# Shaping a minibinder against a molybdopterin synthase sulfur carrier subunit

The target is the molybdopterin synthase sulfur carrier subunit from unclassified Verrucomicrobiota.

Target sequence: MKVSVQFHSYLRRLTGRETWQVELPAGALVSDLLEQTCAQFPPMRDAEKSLLVAIGVEFAKRSDPLRDGDEVSLMPPLQGG

Starting binder: MSEEEFQLLVIAIIIAKHVAGRAAAGMARRNVRDERERERAIRILRELRRRARYLQRNVTRENAEEIARELEEIKAELRGMRERYRHPQ

Predicted complex (target, then binder):
């Protein structure tokens, strides 16, 4: 299945792109996507555990399944107060 | 509203803005039978992006509840647009 990843904020500099099309096995979870992202873009490993993830317009958990054609946004938290 | 809740609201507005923008761009690249329906969908999606951008620029802790309600309307419209154009009729 194919998923579109959107890199927000400074993640664009870490990966060198705004979007990334990725192919995942059927039944893959958000956590699987994050691991593949870190494998492809090693600087992401330091950011990964703090990222907020959304599928479409809804925040998602790492245990949530992905479906073909999903649009996933990866965002770092805003600077805490 | 807590600091964490406010941060999540701001992030959710940003996501909605980007989802609307990407949906409009994707619709513009589709080959569809009904060009008028495609153009209408693009206008709706671009308006949803403009509304989200307005919320992003104007959100404060004071107006956060009102902004959150407007964001939920934008999200509902985005989900409706996705559903309409996922199931060809």
């Amino acid at each position: 299945m194919k998923v579109s990843v959107q890199f927000h904020s400074y993640l664009r500099r870490l990966t060198g792109r705004e979007t990334w099309q990725v192919e995942l096995p059927a039944g893959a979870l958000v956590s699987d996507l994050l691991e593949q992202t870190c494998a492809q873009f090693p600087p992401m490993r330091d950011a990964e555990k703090s990222l907020l993830v959304a599928i479409g317009v809804e925040f998602a958990k790492r245990s949530d399944p992905l479906r073909d054609g999903d649009e996933v946004s990866l965002m770092p938290p805003l600077q805490g107060g | 509203m807590s600091e964490e809740e406010f941060q999540l609201l701001v992030i959710a507005i940003i996501i909605a803005k980007h989802v609307a923008g990407r949906a409009a761009a994707g619709m513009a690249r589709r080959n569809v039978r009904d060009e008028r329906e495609r153009e209408r969908a693009i206008r709706i999606l671009r308006e949803l992006r403009r509304r989200a951008r307005y919320l992003q620029r104007n959100v404060t802790r004071e107006n956060a509840e009102e902004i959150a309600r407007e964001l939920e309307e934008i999200k509902a419209e985005l989900r409706g647009m996705r559903e309409r154009y996922r199931h060809p009729q």

All structures and binding changes here come from computer prediction, not laboratory measurement.

## Helix 3 and the target's loops

The first candidate changes K to M at position 75, in the binder's helix 3, and scores below the starting design. K75 lies against the target's V57 and forms a salt bridge with its E58. Methionine keeps the nonpolar contact but has no charge, so the missing bridge is the likely cost. The starting sequence remains the working design.

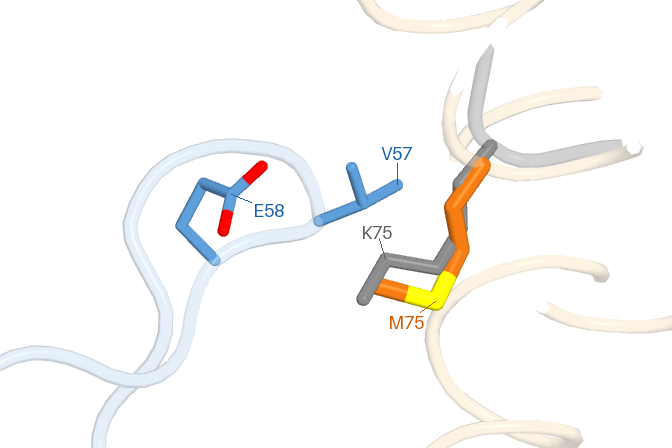
K to M at position 75 near V57 and E58, with the old side chain gray, the new one orange and target residues blue. In every panel, a dashed line is a polar contact in that particular model; the text counts only contacts that most of the models share.

With R to Y at position 82, further along helix 3, predicted binding is essentially unchanged. Arginine only grazes the target's G69 and D70, and tyrosine only grazes G69, so little seems to be traded. The replacement is not kept.

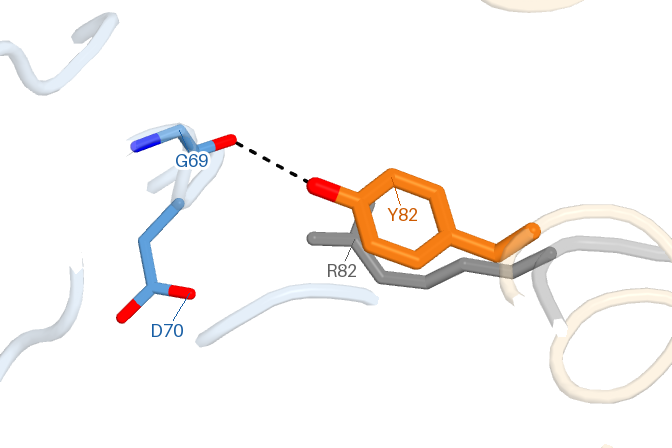
R to Y at position 82, near the target's G69 and D70.

Combining Q to M at position 7, in helix 1, with K to E at position 75 is predicted to weaken binding. Either residue at 7 rests on the target's L78. Glutamate at 75 still meets the target's V57 but cannot pair with its negatively charged E58. That loss is the likelier cause, though this candidate cannot separate the two replacements.

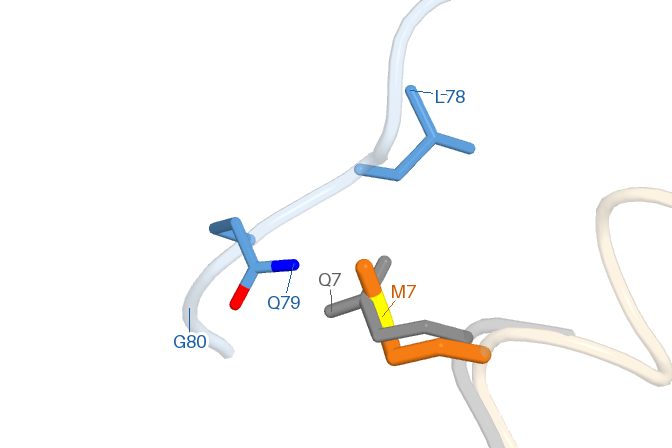
Q to M at position 7, near the target's L78, Q79 and G80.

## Helix 1 and the rim of the interface

Changing A to K at position 12 gives a far poorer predicted binder. This helix 1 alanine sits against the target's F59. Lysine touches the same ring, but a long, charged side chain probably fits badly where a methyl group was enough.

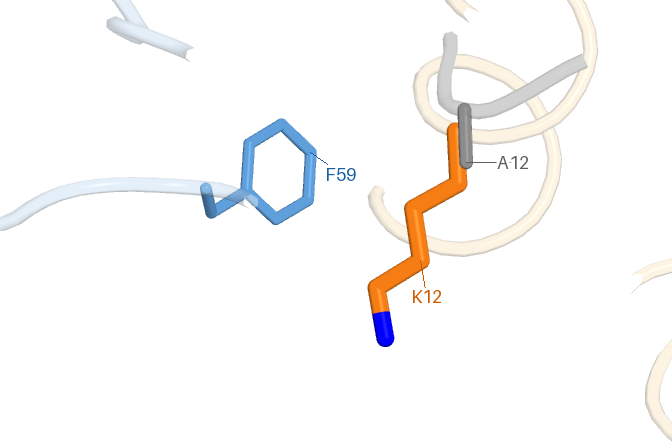
A to K at position 12, beside the target's F59.

The next candidate pairs H to P at position 18 with E to R at position 39, and scores about level with the working design. The binder's H18 leans on the target's H8, which proline hardly reaches. Position 39, in helix 2, has no lasting target contact either way. Proline usually strains a helix, so the tolerance is surprising. Neither replacement is adopted.

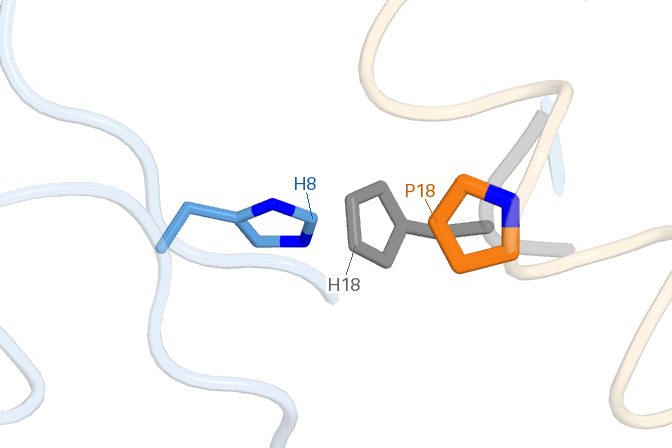
H to P at position 18, beside the target's H8.

R to N at position 86, in the binder's tail, also leaves predicted binding much as it was. Arginine brushes the target's D68, while asparagine finds no steady partner. The binder's R22 and L78 also lose close contact with the target's E71 and V57, respectively, at no evident cost. R86 stays.

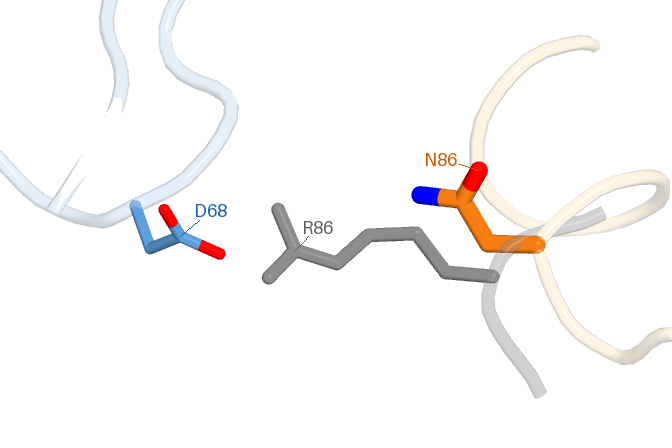
R to N at position 86, near the target's D68.

## Helix 1 along the target's strands

Predicted binding is reduced by L to F at position 8 together with I to F at position 11. Both original residues lie on the target's L52 and F59, and I11 also meets its M75 and L78. The rings keep these contacts, and F11 adds the target's P76 and P77. Touching more residues need not mean fitting better, and the added bulk may crowd this hydrophobic patch.

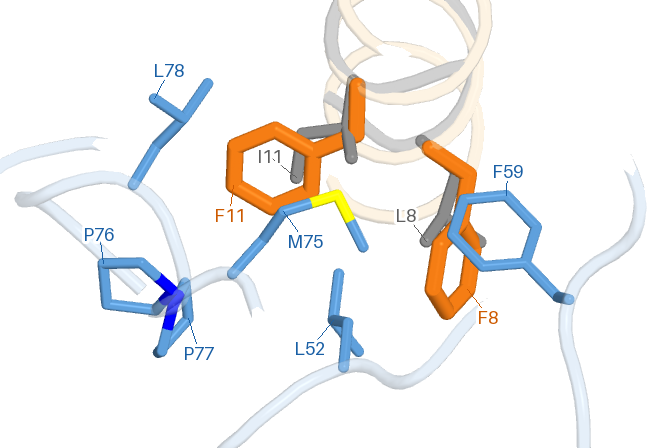
L to F at position 8 and I to F at position 11, among the target's L52, F59, M75, P76, P77 and L78.

A candidate with R to Q at position 22 and R to Y at position 79 scores far below the working design. R22 hydrogen-bonds to the target's S4 and Q6 and pairs with its E71, whereas glutamine merely rests against Q6 and H8. In helix 3, Y79 trades a salt bridge with the target's E58 for a hydrogen bond and packing against V57 and E58. The binder shifts, losing helix 1 contacts with the target's L52 and L78. Either arginine could account for the drop.

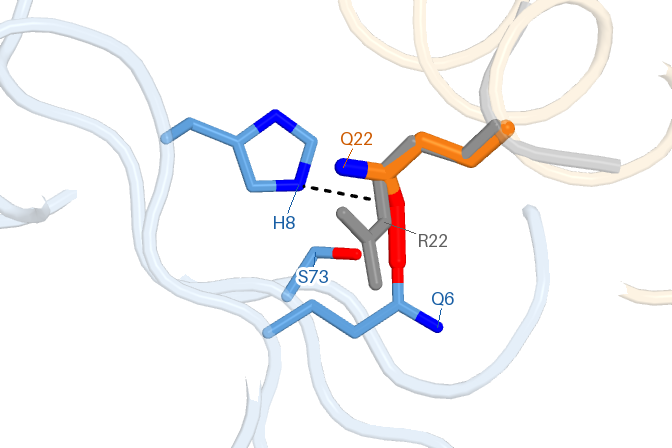
R to Q at position 22 near the target's Q6, H8 and S73, with the old binder laid onto the new pose.

E to M at position 3 plus R to E at position 22 makes a poorer predicted binder. Position 3 loses only a faint touch on the target's G81. E22 abandons arginine's partners for the target's H8, S9 backbone and R12, forming a salt bridge with the last. The binder again shifts and loses contacts with the target's L52 and L78, which the new polar links apparently cannot make up for.

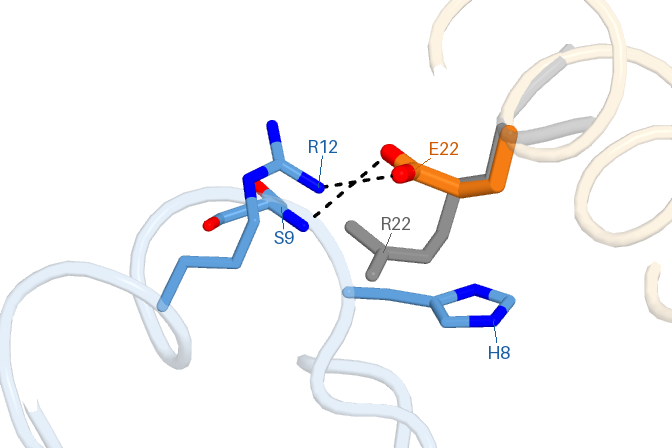
R to E at position 22 near the target's H8, S9 and R12, with the old binder laid onto the new pose.

L to N at position 8 with A to N at position 12 is predicted to weaken binding greatly. N8 loses leucine's hold on the target's L52 and F59, N12 scarcely reaches F59, and the pose moves. Polar amides are probably poor partners for this greasy surface.

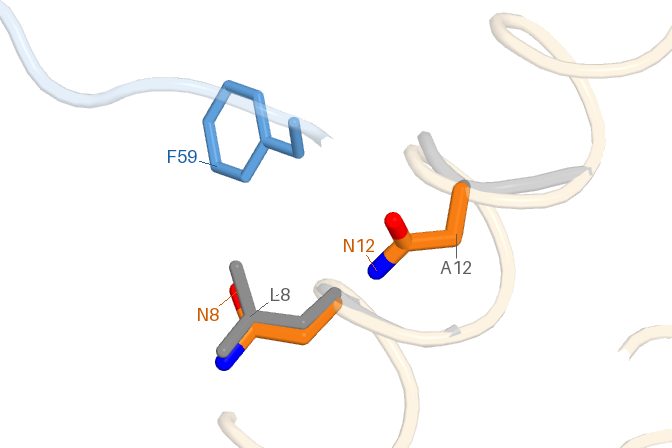
L to N at position 8 and A to N at position 12 near the target's F59, with the old binder laid onto the new pose.

## Around the target's V57, F59 and L78

Predicted binding falls sharply with A to K at position 16 and L to I at position 78. In helix 1, A16 just skims the target's V57, while lysine presses against it and hydrogen-bonds to its backbone. In helix 3, isoleucine keeps leucine's contact with V57. Polar links also appear elsewhere, so the contacts do not explain the result.

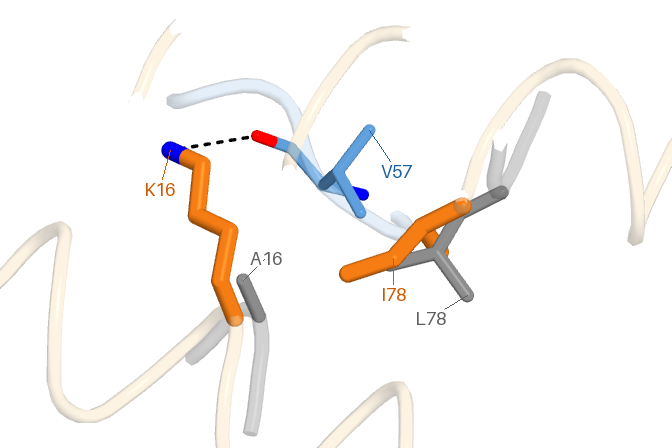
A to K at position 16 and L to I at position 78, around the target's V57.

Q to M at position 7, now alone, scores about the same as the working design. Both side chains lie against the target's L78, and glutamine is retained. This points to glutamate at binder position 75 as the source of the earlier pair's decline.

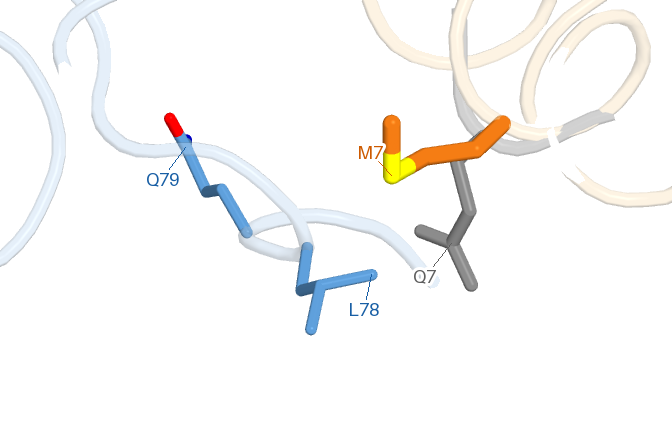
Q to M at position 7, near the target's L78 and Q79.

Replacing I with K at position 15 strongly reduces predicted binding. Isoleucine, in the middle of helix 1, nestles against the target's A54 and F59. Lysine leaves both and hydrogen-bonds to the target's S73. One polar link seems a poor exchange for that hydrophobic fit.

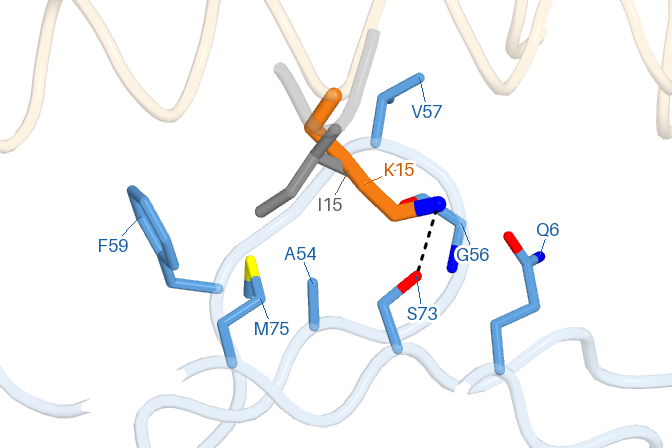
I to K at position 15, among the target's A54, V57, F59, S73 and M75.

L to V at position 8 alongside K to V at position 75 scores well below the working design, a large drop. The shorter V8 keeps the target's F59 but no longer reaches its L52. V75 touches the target's V57 without bridging to E58. Both losses may contribute.

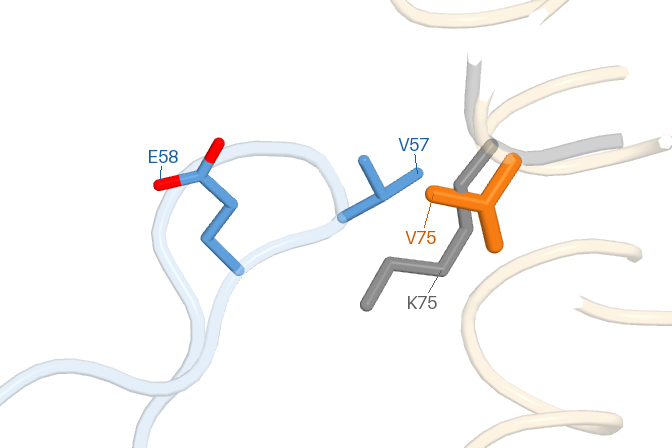
K to V at position 75, beside the target's V57 and E58.

With I to A at position 11 and M to R at position 27, both in helix 1, predicted binding is improved. Alanine keeps the target's F59 but gives up its L52, M75 and L78. Neither residue at 27 has a steady target contact in this comparison. A smaller residue at 11 might let the helix settle better, but the contacts do not explain the gain, and neither replacement can take sole credit. This candidate becomes the working design.

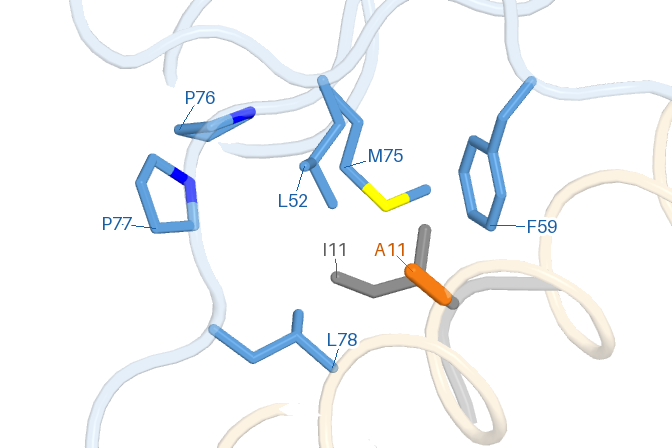
I to A at position 11, near the target's L52, F59, M75, P76, P77 and L78.

## Near the target's G69, E71 and H8

On this background, R to L at position 82 is predicted to strengthen binding. R82 here hydrogen-bonds to the backbone of the target's G69, while leucine only skims G56. The binder's R27 takes over the G69 bond, and its A11 moves from the target's F59 to L78. R22 gains the target's T19 and loses its bridge to E71. The benefit may come from this rearrangement more than from leucine's own contact. L82 joins the working design.

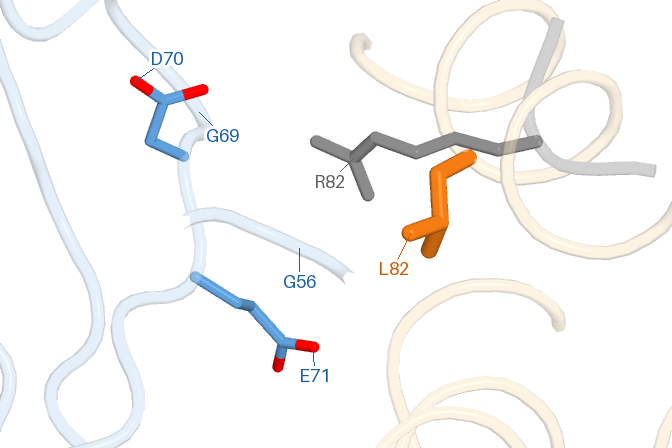
R to L at position 82, near the target's G56, G69, D70 and E71.

H to Y at position 18 with R to Y at position 22 yields a much poorer predicted binder. Y18 extends beyond the target's H8 to S9, M75 and P76. Y22 also meets H8, giving up arginine's hydrogen bond to Q6 and contact with T19. As in other candidates lacking R22, losing it is a plausible but unisolated cause.

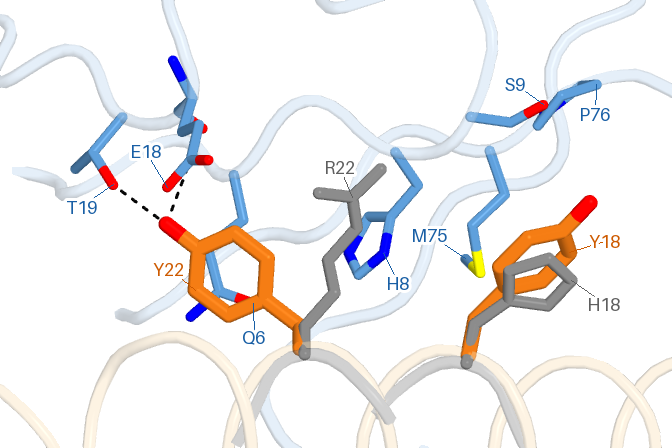
H to Y at position 18 and R to Y at position 22 near the target's Q6, H8, T19 and M75, with the old binder laid onto the new pose.

R to E at position 27 scores below the working design. The hydrogen bond to the target's G69 backbone disappears, and glutamate sits close to the like-charged E71. Both effects suggest that arginine suits this spot better, and it stays.

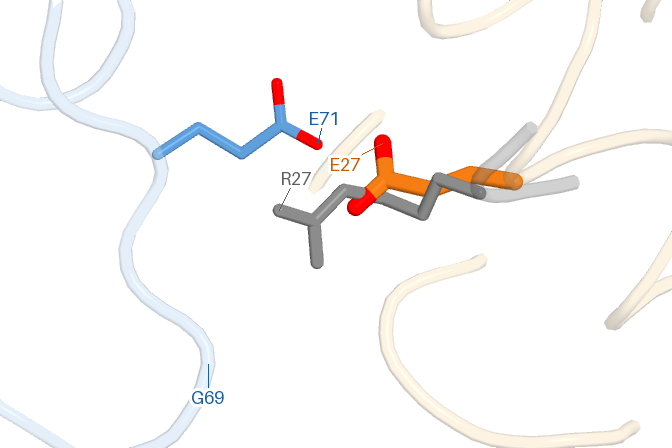
R to E at position 27, near the target's G69 and E71.

## What this target wants from a binder

The best design carries A11, R27 and L82. It is a far better predicted binder than the start, with a confidently modelled interface.

Final binder: MSEEEFQLLVAAIIIAKHVAGRAAAGRARRNVRDERERERAIRILRELRRRARYLQRNVTRENAEEIARELEEIKAELRGMLERYRHPQ

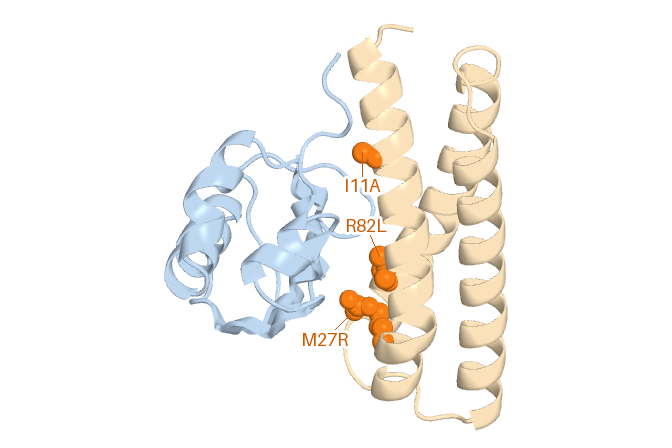
The final complex, with the target pale blue, the binder pale orange and side chains that differ from the start as orange spheres.

The predictions favor a modestly sized, nonpolar face on helix 1. The binder's L8 covers the target's L52 and F59, A12 fits against F59, and I15 contacts A54, F59, S73 and M75. Position 11 accepts alanine, although its benefit is not separated from that of R27.

Around this core, they favor positive side chains. The binder's K75 and R79 pair with the target's E58, R22 hydrogen-bonds to Q6, and R27 to the G69 backbone. Once A11 and R27 are present, leucine is preferred over arginine at 82. The tail's R86 ends up engaging the target's D68 and D70, but its value there is untested.

The predictions disfavor lysine at binder positions 12 or 15, glutamate at 27, and loss of the positive charge at 75. Combinations that put aromatic rings at 8 and 11, put asparagine at 8 and 12, or remove R22 also fare poorly. Extra contacts alone are no guide to better predicted binding.